# Reading a nanobody interface on a YlxP-like protein

Target, a YlxP-like protein from bacteria: MPVGLIEITMRLFGVKSLKEKRSLVRPILAKLRHDFNCAVIESDAQDSHDVFVLSAVTINTSSIEMGITLDNIFKTVEHESSLPCDVTRREIFS

Starting binder, a nanobody, numbered sequentially from its first residue: QVQLQESGGGLVQAGGSLRLSCAASGSISRINFMGWYRQAPGKQREFVAISSSSGARYAGSVKGRFTISRDNAKNTVYLQMNSLEPEDTAVYYCNVFQSSSDYWGQGTQVTVSA

Backbone model:
Amino acid sequence: MPVGLIEITMRLFGVKSLKEKRSLVRPILAKLRHDFNCAVIESDAQDSHDVFVLSAVTINTSSIEMGITLDNIFKTVEHESSLPCDVTRREIFS
Amino acid sequence: QVQLQESGGGLVQAGGSLRLSCAASGSISRINFMGWYRQAPGKQREFVAISSSSGARYAGSVKGRFTISRDNAKNTVYLQMNSLEPEDTAVYYCNVFQSSSDYWGQGTQVTVSA
Repeated sequence: MPVGLIEITMRLFGVKSLKEKRSLVRPILAKLRHDFNCAVIESDAQDSHDVFVLSAVTINTSSIEMGITLDNIFKTVEHESSLPCDVTRREIFS
Repeated sequence: QVQLQESGGGLVQAGGSLRLSCAASGSISRINFMGWYRQAPGKQREFVAISSSSGARYAGSVKGRFTISRDNAKNTVYLQMNSLEPEDTAVYYCNVFQSSSDYWGQGTQVTVSA
């Protein structure tokens, strides 16, 4: 049974407070929770308004489908944020 | 420790072009973002352009005139600046984000005369 982990780092611009950061990132987290069978949190840099780090974990019955799911999580974050993103960790455990 | 060296700044007439370069060296692992910021006298440092795996992004004031590009083999980022205006006059800083840390160059002066 594959377990997948993806960590995504997003560069924020013009964000002047953590309140402003939350308004930007909460819809992204909600979208991931809605569209994917995953658990997702802000997993690092909670005190920064210059960067947002999220981690998502998911399970699947196929390692091939797991790879596709992790890629689609990233594409969703890119699309919803319209901000520069990078995959900072990607693991499939089987 | 990442070190950044900018080059390519100078004096140019309005309508002219410059190409900035920034080479990263030192403890390079996987660079998440490379970008350019600028600071005019008496103003705050402002975003210009950034390159990542998700592509390039630009400040509205430079979109269509500036192009960021990256040579990953050389850990070098470039900023092609076309159709320069006097308002583009600033110190341009290279920025690298790696391992949750920002690294900054010393800056290169760009001066655009009328």

Every structure and every binding outcome here is computed by a model; none has been measured.

## The CDR2 edge and its neighbours

Problem: Suppose the binder takes two CDR2 replacements, G55K and R57Y. Is it predicted to hold the target more firmly?

Solution: Yes, more firmly, and this design becomes the current lead. In the start, G55 has no steady contact, while R57 hydrogen-bonds to the backbone of target S82 and packs on P84. Now Y57 hydrogen-bonds to target E78 and packs on L83 and P84, and K55 just grazes E78. One inference is that an aromatic ring suits the nonpolar L83 and P84. The two changes arrive together, so neither can claim the gain.

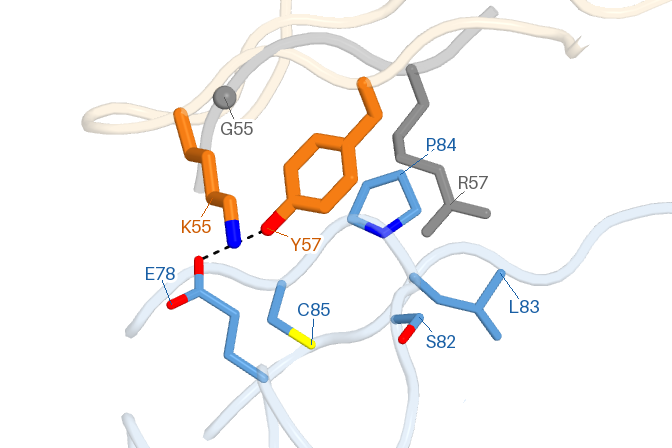
R57Y and G55K with target residues E78, S82, L83, P84 and C85; the old side chains are gray, the new ones orange and the target's residues blue. Dashes in these pictures mark polar contacts in a single prediction; the text goes by what most predictions agree on, which may be fewer bonds.

Problem: I need a binder predicted to be at least as good as the current lead. Does the design with F33L in CDR1 and D102Y in CDR3 clear that bar?

Solution: No, it falls far short in the prediction, and the current lead stays. There, F33 packs on target T9, R11, P84, C85 and D86, and D102 forms a salt bridge with target R11. The model settles on no reliable pose for the new pair, so there are no new contacts to read. Tyrosine has no negative charge to offer R11, which may be part of the trouble, but F33L changes at the same time.

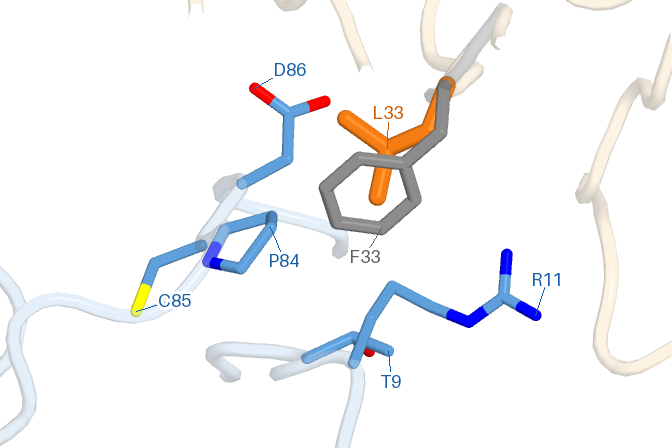
F33L, laid onto the earlier design's pose, with target residues T9, R11, P84, C85 and D86.

Problem: Back in CDR2, do K55S and Y57R together make the binder stickier to the target, by prediction?

Solution: No, less sticky, so K55 and Y57 remain in the current lead. R57 hydrogen-bonds to the backbone of target S82 and still packs on L83 and P84, but Y57's hydrogen bond to E78 is gone. S55 makes a hydrogen bond to E78 instead. Over in CDR3, F97 no longer packs on target T9. Perhaps the arginine gives up favourable aromatic packing; the paired change leaves that open.

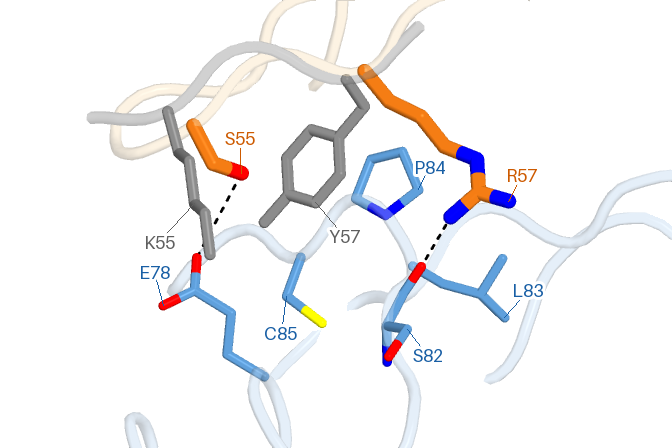
Y57R and K55S with target residues E78, S82, L83, P84 and C85.

Problem: Would you call K55N with D102Y a predicted gain or a predicted loss for binding?

Solution: Seemingly a loss, and a large one; the current lead is unchanged. Before the replacements, K55 lies at the fringe of target E78 and D102 holds its salt bridge with target R11. Afterwards the model offers no dependable pose. Both replacements remove a charge that could complement the target: a positive one near E78 and a negative one near R11. That is a plausible reason for the drop, though the design cannot say which matters more.

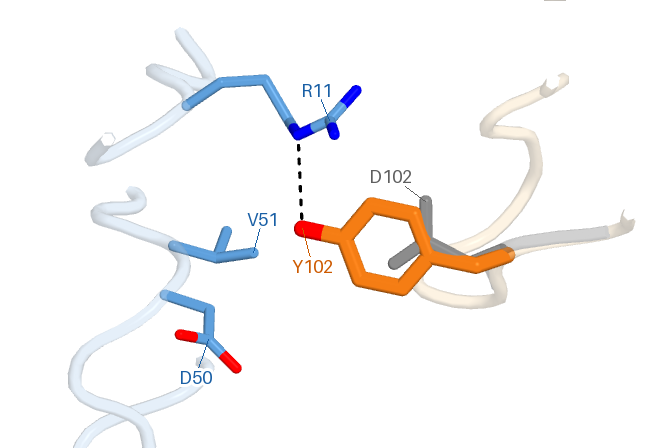
D102Y with target residues R11, D50 and V51.

Problem: If R30W in CDR1 joins K55S and Y57F in CDR2, is the predicted grip firmer?

Solution: No, less firm, and none of the three is kept. R30 has a salt bridge with target D86 and a hydrogen bond to the backbone of V87; W30 keeps only a hydrogen bond to D86. F57 packs on S82, L83 and P84 but loses the tyrosine's hydrogen bond to E78, while S55 only brushes E78. Phenylalanine has no hydroxyl group, so lost polarity at position 57 may contribute. With three changes at once, the blame cannot be divided.

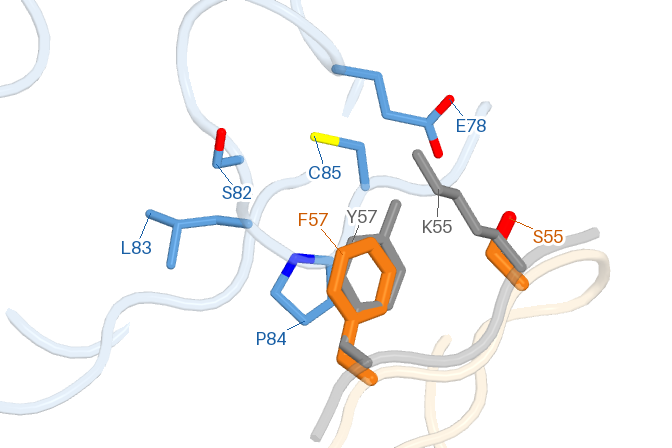
Y57F and K55S with target residues E78, S82, L83, P84 and C85.

## The CDR3 contact and the centre of CDR1

Problem: The bar is again the current lead. Does a design with F97L and S99R, both in CDR3, clear it in the prediction?

Solution: Yes, and it surpasses it, so both replacements carry forward. F97 packs on target T9 and R11, whereas L97 packs on V51. Neither S99 nor R99 has a steady contact at this stage. In CDR1, N32 gains packing on T9 and a hydrogen bond to T88, but Y57 stops packing on L83 and D102 now sits near the like-charged target D50. With gains and losses so mixed, the contacts do not explain the improvement.

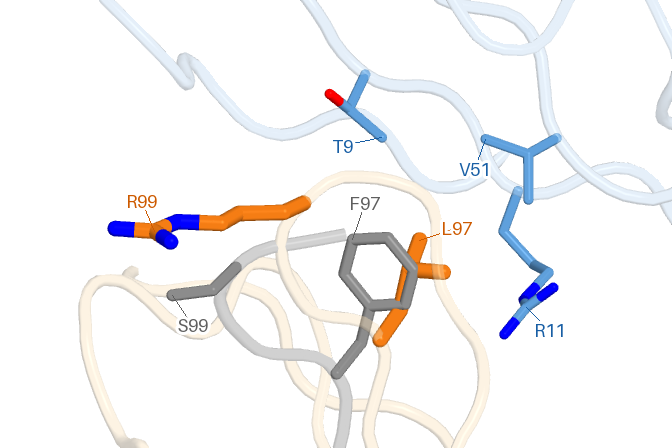
F97L and S99R with target residues T9, R11 and V51.

Problem: Does F33Y, paired with D102E, make this binder stickier to the target, as modelled?

Solution: No, far less sticky, and the current lead keeps F33 and D102. F33 packs on target T9, R11, P84, C85 and D86; D102 pairs with R11 despite lying near D50. The new design yields no trustworthy pose. Glutamate keeps the negative charge, so charge alone does not account for this result. Its extra length, or the hydroxyl added at position 33, might disturb the fit, but the pair cannot be separated.

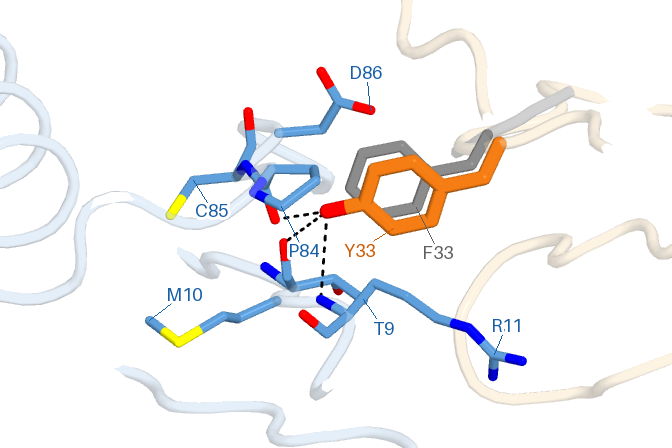
F33Y with target residues T9, M10, R11, P84, C85 and D86.

Problem: Is A56P in CDR2 with S100V in CDR3 a gain or a loss for predicted binding, in your view?

Solution: Seemingly neither; it is a wash, and the current lead stays as it is. Position 56 has no steady target contact with either residue. S100 lies lightly against target D44, A45 and V53, while V100 packs on A45. Y57 also regains packing on L83. Valine's nonpolar side chain plausibly suits A45, yet these modest changes bring no predicted advantage.

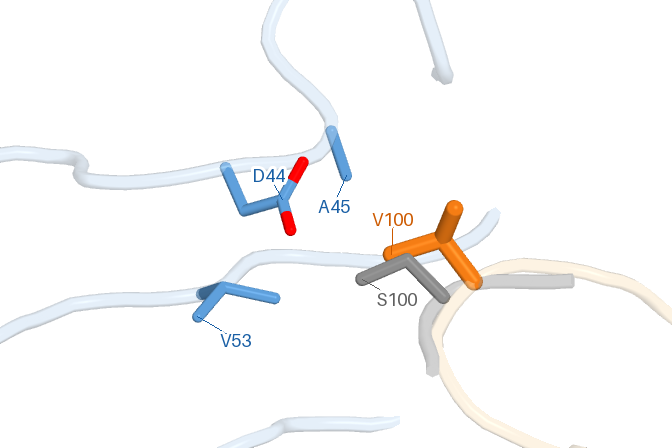
S100V with target residues D44, A45 and V53.

Problem: Put F33I in CDR1, S52T in CDR2 and S101T in CDR3. Does the binder now hold on more firmly, by prediction?

Solution: Yes, more firmly, and all three enter the current lead. F33 touches five target residues, T9, R11, P84, C85 and D86, while I33 packs only on C85. T52 packs on P84 where S52 packed on D86, and S101T has no steady contact before or after. Nearby, N32 trades its hydrogen bonds to D86 and T88 for one to the backbone of V87, and S54 gains one to E78. Threonine's added methyl may help against P84, but the gain belongs to the trio.

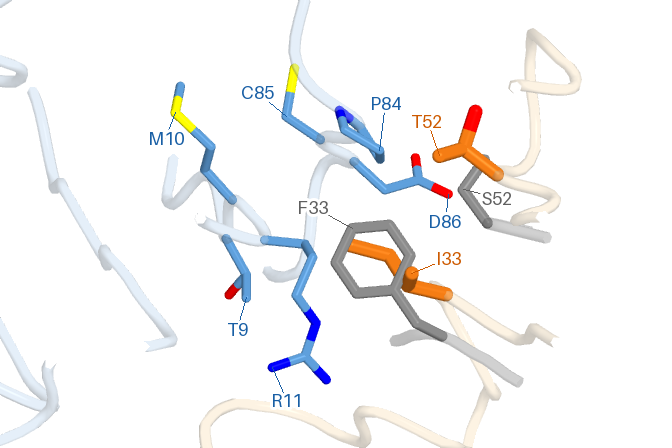
F33I and S52T with target residues T9, M10, R11, P84, C85 and D86.

## Where the three loops meet the target

Problem: Does a design with I50V in CDR2 and L97F in CDR3 match the current lead's predicted binding?

Solution: No, it falls far short, so I50 and L97 stay. The direct contacts look untouched: position 50 still packs on target F13 and P84, and position 97 on T9 and V51. What disappears is N95's hydrogen bond to R11 and the backbone hydrogen bond from R99 to T9. Those losses may matter, perhaps because the changed side-chain sizes alter the fit, but they hardly explain so large a drop.

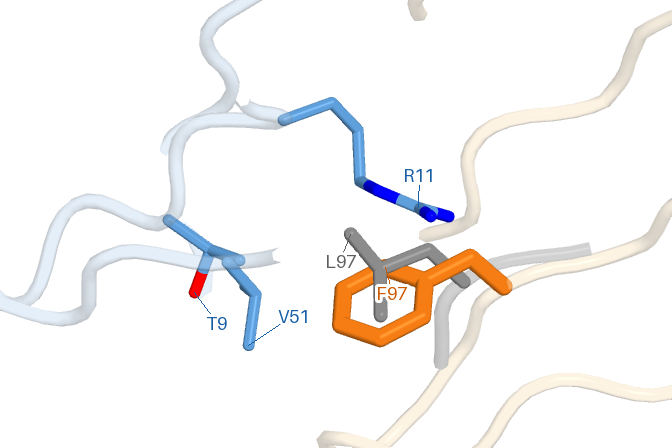
L97F with target residues T9, R11 and V51.

Problem: N32R brings a positive charge towards D86, and L97T goes in with it. Is the result predicted to be stickier?

Solution: No, less sticky, and the current lead stands. R32 does gain a salt bridge with target D86 and keeps the hydrogen bond to the backbone of V87. T97, however, replaces packing on T9 and V51 with a hydrogen bond to R11. R30's hydrogen bond to the V87 backbone and N95's to R11 are both lost. Threonine is smaller and more polar than leucine, so weaker nonpolar packing is one likely cost.

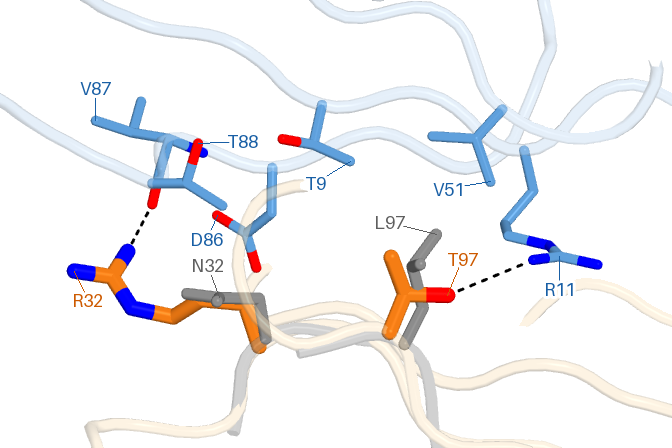
N32R and L97T with target residues T9, R11, V51, D86, V87 and T88.

Problem: What if phenylalanine returns through I33F, alongside R99G in CDR3: a predicted gain or a loss?

Solution: Seemingly a loss, so I33 and R99 are retained. F33 packs on target T9, M10, R11, C85 and D86, far more than I33's single partner, C85. But N32 loses its packing on D86 and its hydrogen bond to the V87 backbone, and R99's backbone hydrogen bond to T9 goes too. K55 even gains a salt bridge with E78. Perhaps the bulky ring displaces its neighbours; in any case, a longer contact list does not bring stronger predicted binding.

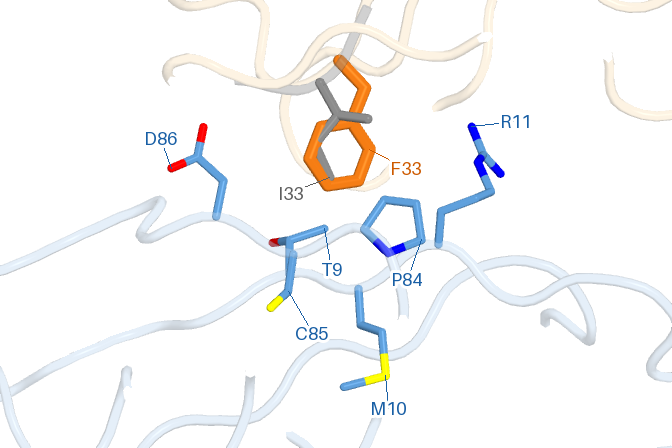
I33F with target residues T9, M10, R11, P84, C85 and D86.

Problem: Would I50R in CDR2, together with S100G in CDR3, be expected to tighten the hold?

Solution: No, the predicted hold is much less firm, and the current lead is kept. I50 packs on target F13 and P84, and S100 hydrogen-bonds to D44 and packs on it. The model finds no convincing pose once both are replaced. A charged arginine is a poor match for the nonpolar surroundings of F13 and P84, which may explain part of the fall, although S100G also removes a polar side chain.

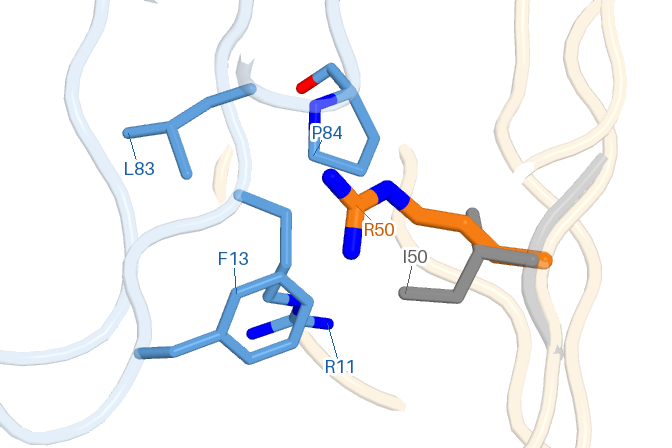
I50R, laid onto the earlier design's pose, with target residues R11, F13, L83 and P84.

Problem: Can K55E in CDR2 and R99P in CDR3 at least equal the current lead in predicted binding?

Solution: No, this design falls short, so neither replacement is adopted. K55 packs on target E78, but E55 puts a second negative charge beside it. R99 loses its backbone hydrogen bond to T9, leaving P99 with only marginal contact to T9 and T88. Repulsion between E55 and E78 is a reasonable inference, but the change at 99 could also contribute.

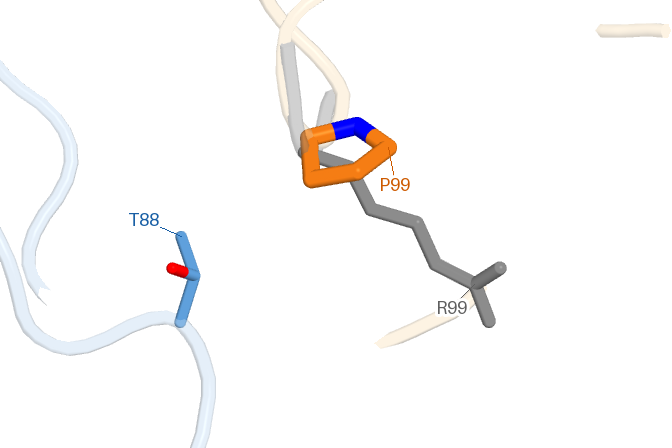
R99P with target residue T88.

## The CDR3 tip and the CDR1–CDR2 seam

Problem: S100V returns, this time with I31L in CDR1. Does the pair make the binder stickier, as predicted?

Solution: Yes, stickier, and both replacements join the current lead. Position 31 has no steady target contact before or after. V100 packs on target D44 but gives up S100's hydrogen bond to it, while the unchanged L97 adds packing on R11. That extra packing may help, but the contacts give only a thin explanation, and neither replacement can be credited alone.

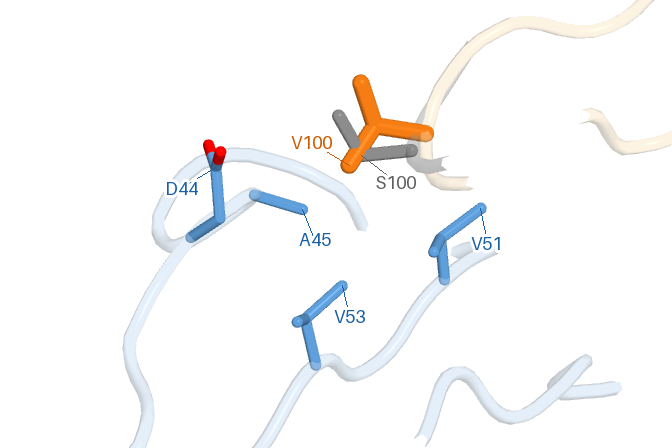
S100V with target residues D44, A45, V51 and V53.

Problem: Now R99I and V100A, side by side in CDR3. Do they look like a gain or a loss for predicted binding?

Solution: Seemingly a loss, and the current lead holds. Its R99 forms salt bridges with target E7 and D44, as well as a backbone hydrogen bond to T9. I99 keeps that backbone bond and packs on T88, but has no charge for the two acids. A100 still packs on D44, while L97 loses R11. The missing positive charge is the likeliest reason, though V100A may share in the loss.

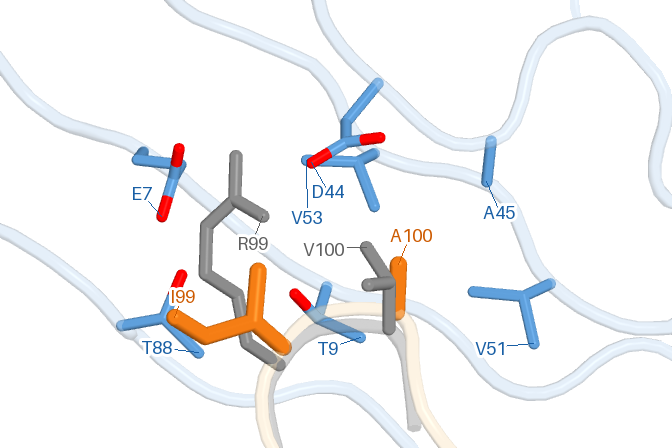
R99I and V100A with target residues E7, T9, D44, A45, V51, V53 and T88.

Problem: Trim CDR1 with I33V and make CDR2 more nonpolar with T52I. Does the binder hold more firmly, in the model's view?

Solution: No, far less firmly, and I33 and T52 stay. I33 packs on target T9 and C85; V33 has only a faint contact with R11. I52 keeps T52's packing on P84, C85 and D86 and adds T9, yet the whole pose shifts. N32 loses D86 and the V87 backbone, and S53's backbone hydrogen bond to D86 breaks, even as K55 gains a salt bridge with E78. Valine's smaller side chain may fill the site less well, but T52I could equally drive the shift.

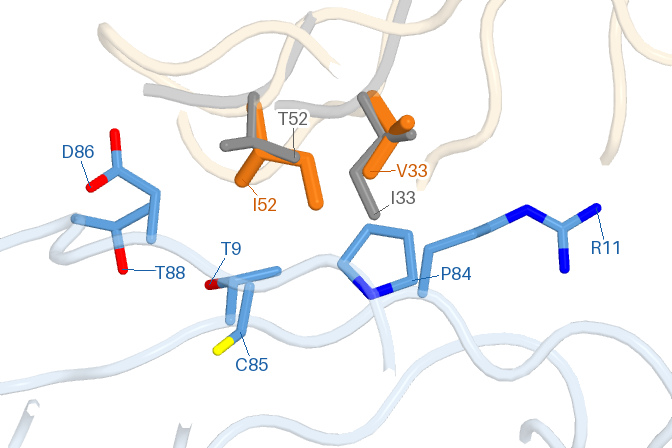
T52I and I33V, with the old binder laid onto the new pose, and target residues T9, R11, P84, C85, D86 and T88.

## What this target wants from a binder

The best design overall is the one that adds I31L and S100V, and it is predicted to bind far better than the start.

Its sequence: QVQLQESGGGLVQAGGSLRLSCAASGSISRLNIMGWYRQAPGKQREFVAISTSSKAYYAGSVKGRFTISRDNAKNTVYLQMNSLEPEDTAVYYCNVLQRVTDYWGQGTQVTVSA

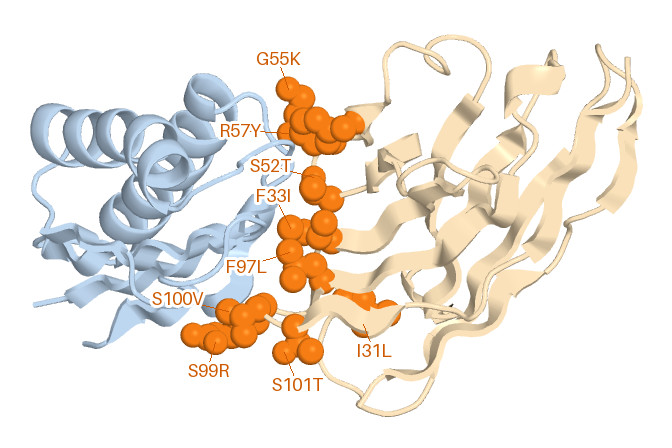
The whole final complex, with the target pale blue, the binder pale orange and the side chains that differ from the start shown as orange spheres.

The predictions favor a nonpolar core with well-placed charges around it. At binder position 50, keep isoleucine against target F13 and P84; the designs with valine or arginine there both fall far behind, each with a second change. At 97, leucine against T9, R11 and V51 does better than phenylalanine or threonine in the company tested. At 33, isoleucine is the best supported choice, and packing on more residues is no guarantee of improvement.

On the CDR2 edge, tyrosine at 57 suits L83 and P84, and lysine at 55 suits acidic E78. Avoid glutamate at 55, where like charges meet. At 52, threonine appears in the best design, while isoleucine comes with a shifted pose.

In CDR3, arginine at 99 can answer E7 and D44, and aspartate at 102 can pair with R11. Every design that alters D102 falls far behind, even with glutamate, but always alongside another change. Valine at 100 is acceptable, with its benefit unproven on its own. In CDR1, asparagine at 32 is worth keeping for D86, T88 and the V87 backbone: an added salt bridge there does not rescue the design that also loses L97.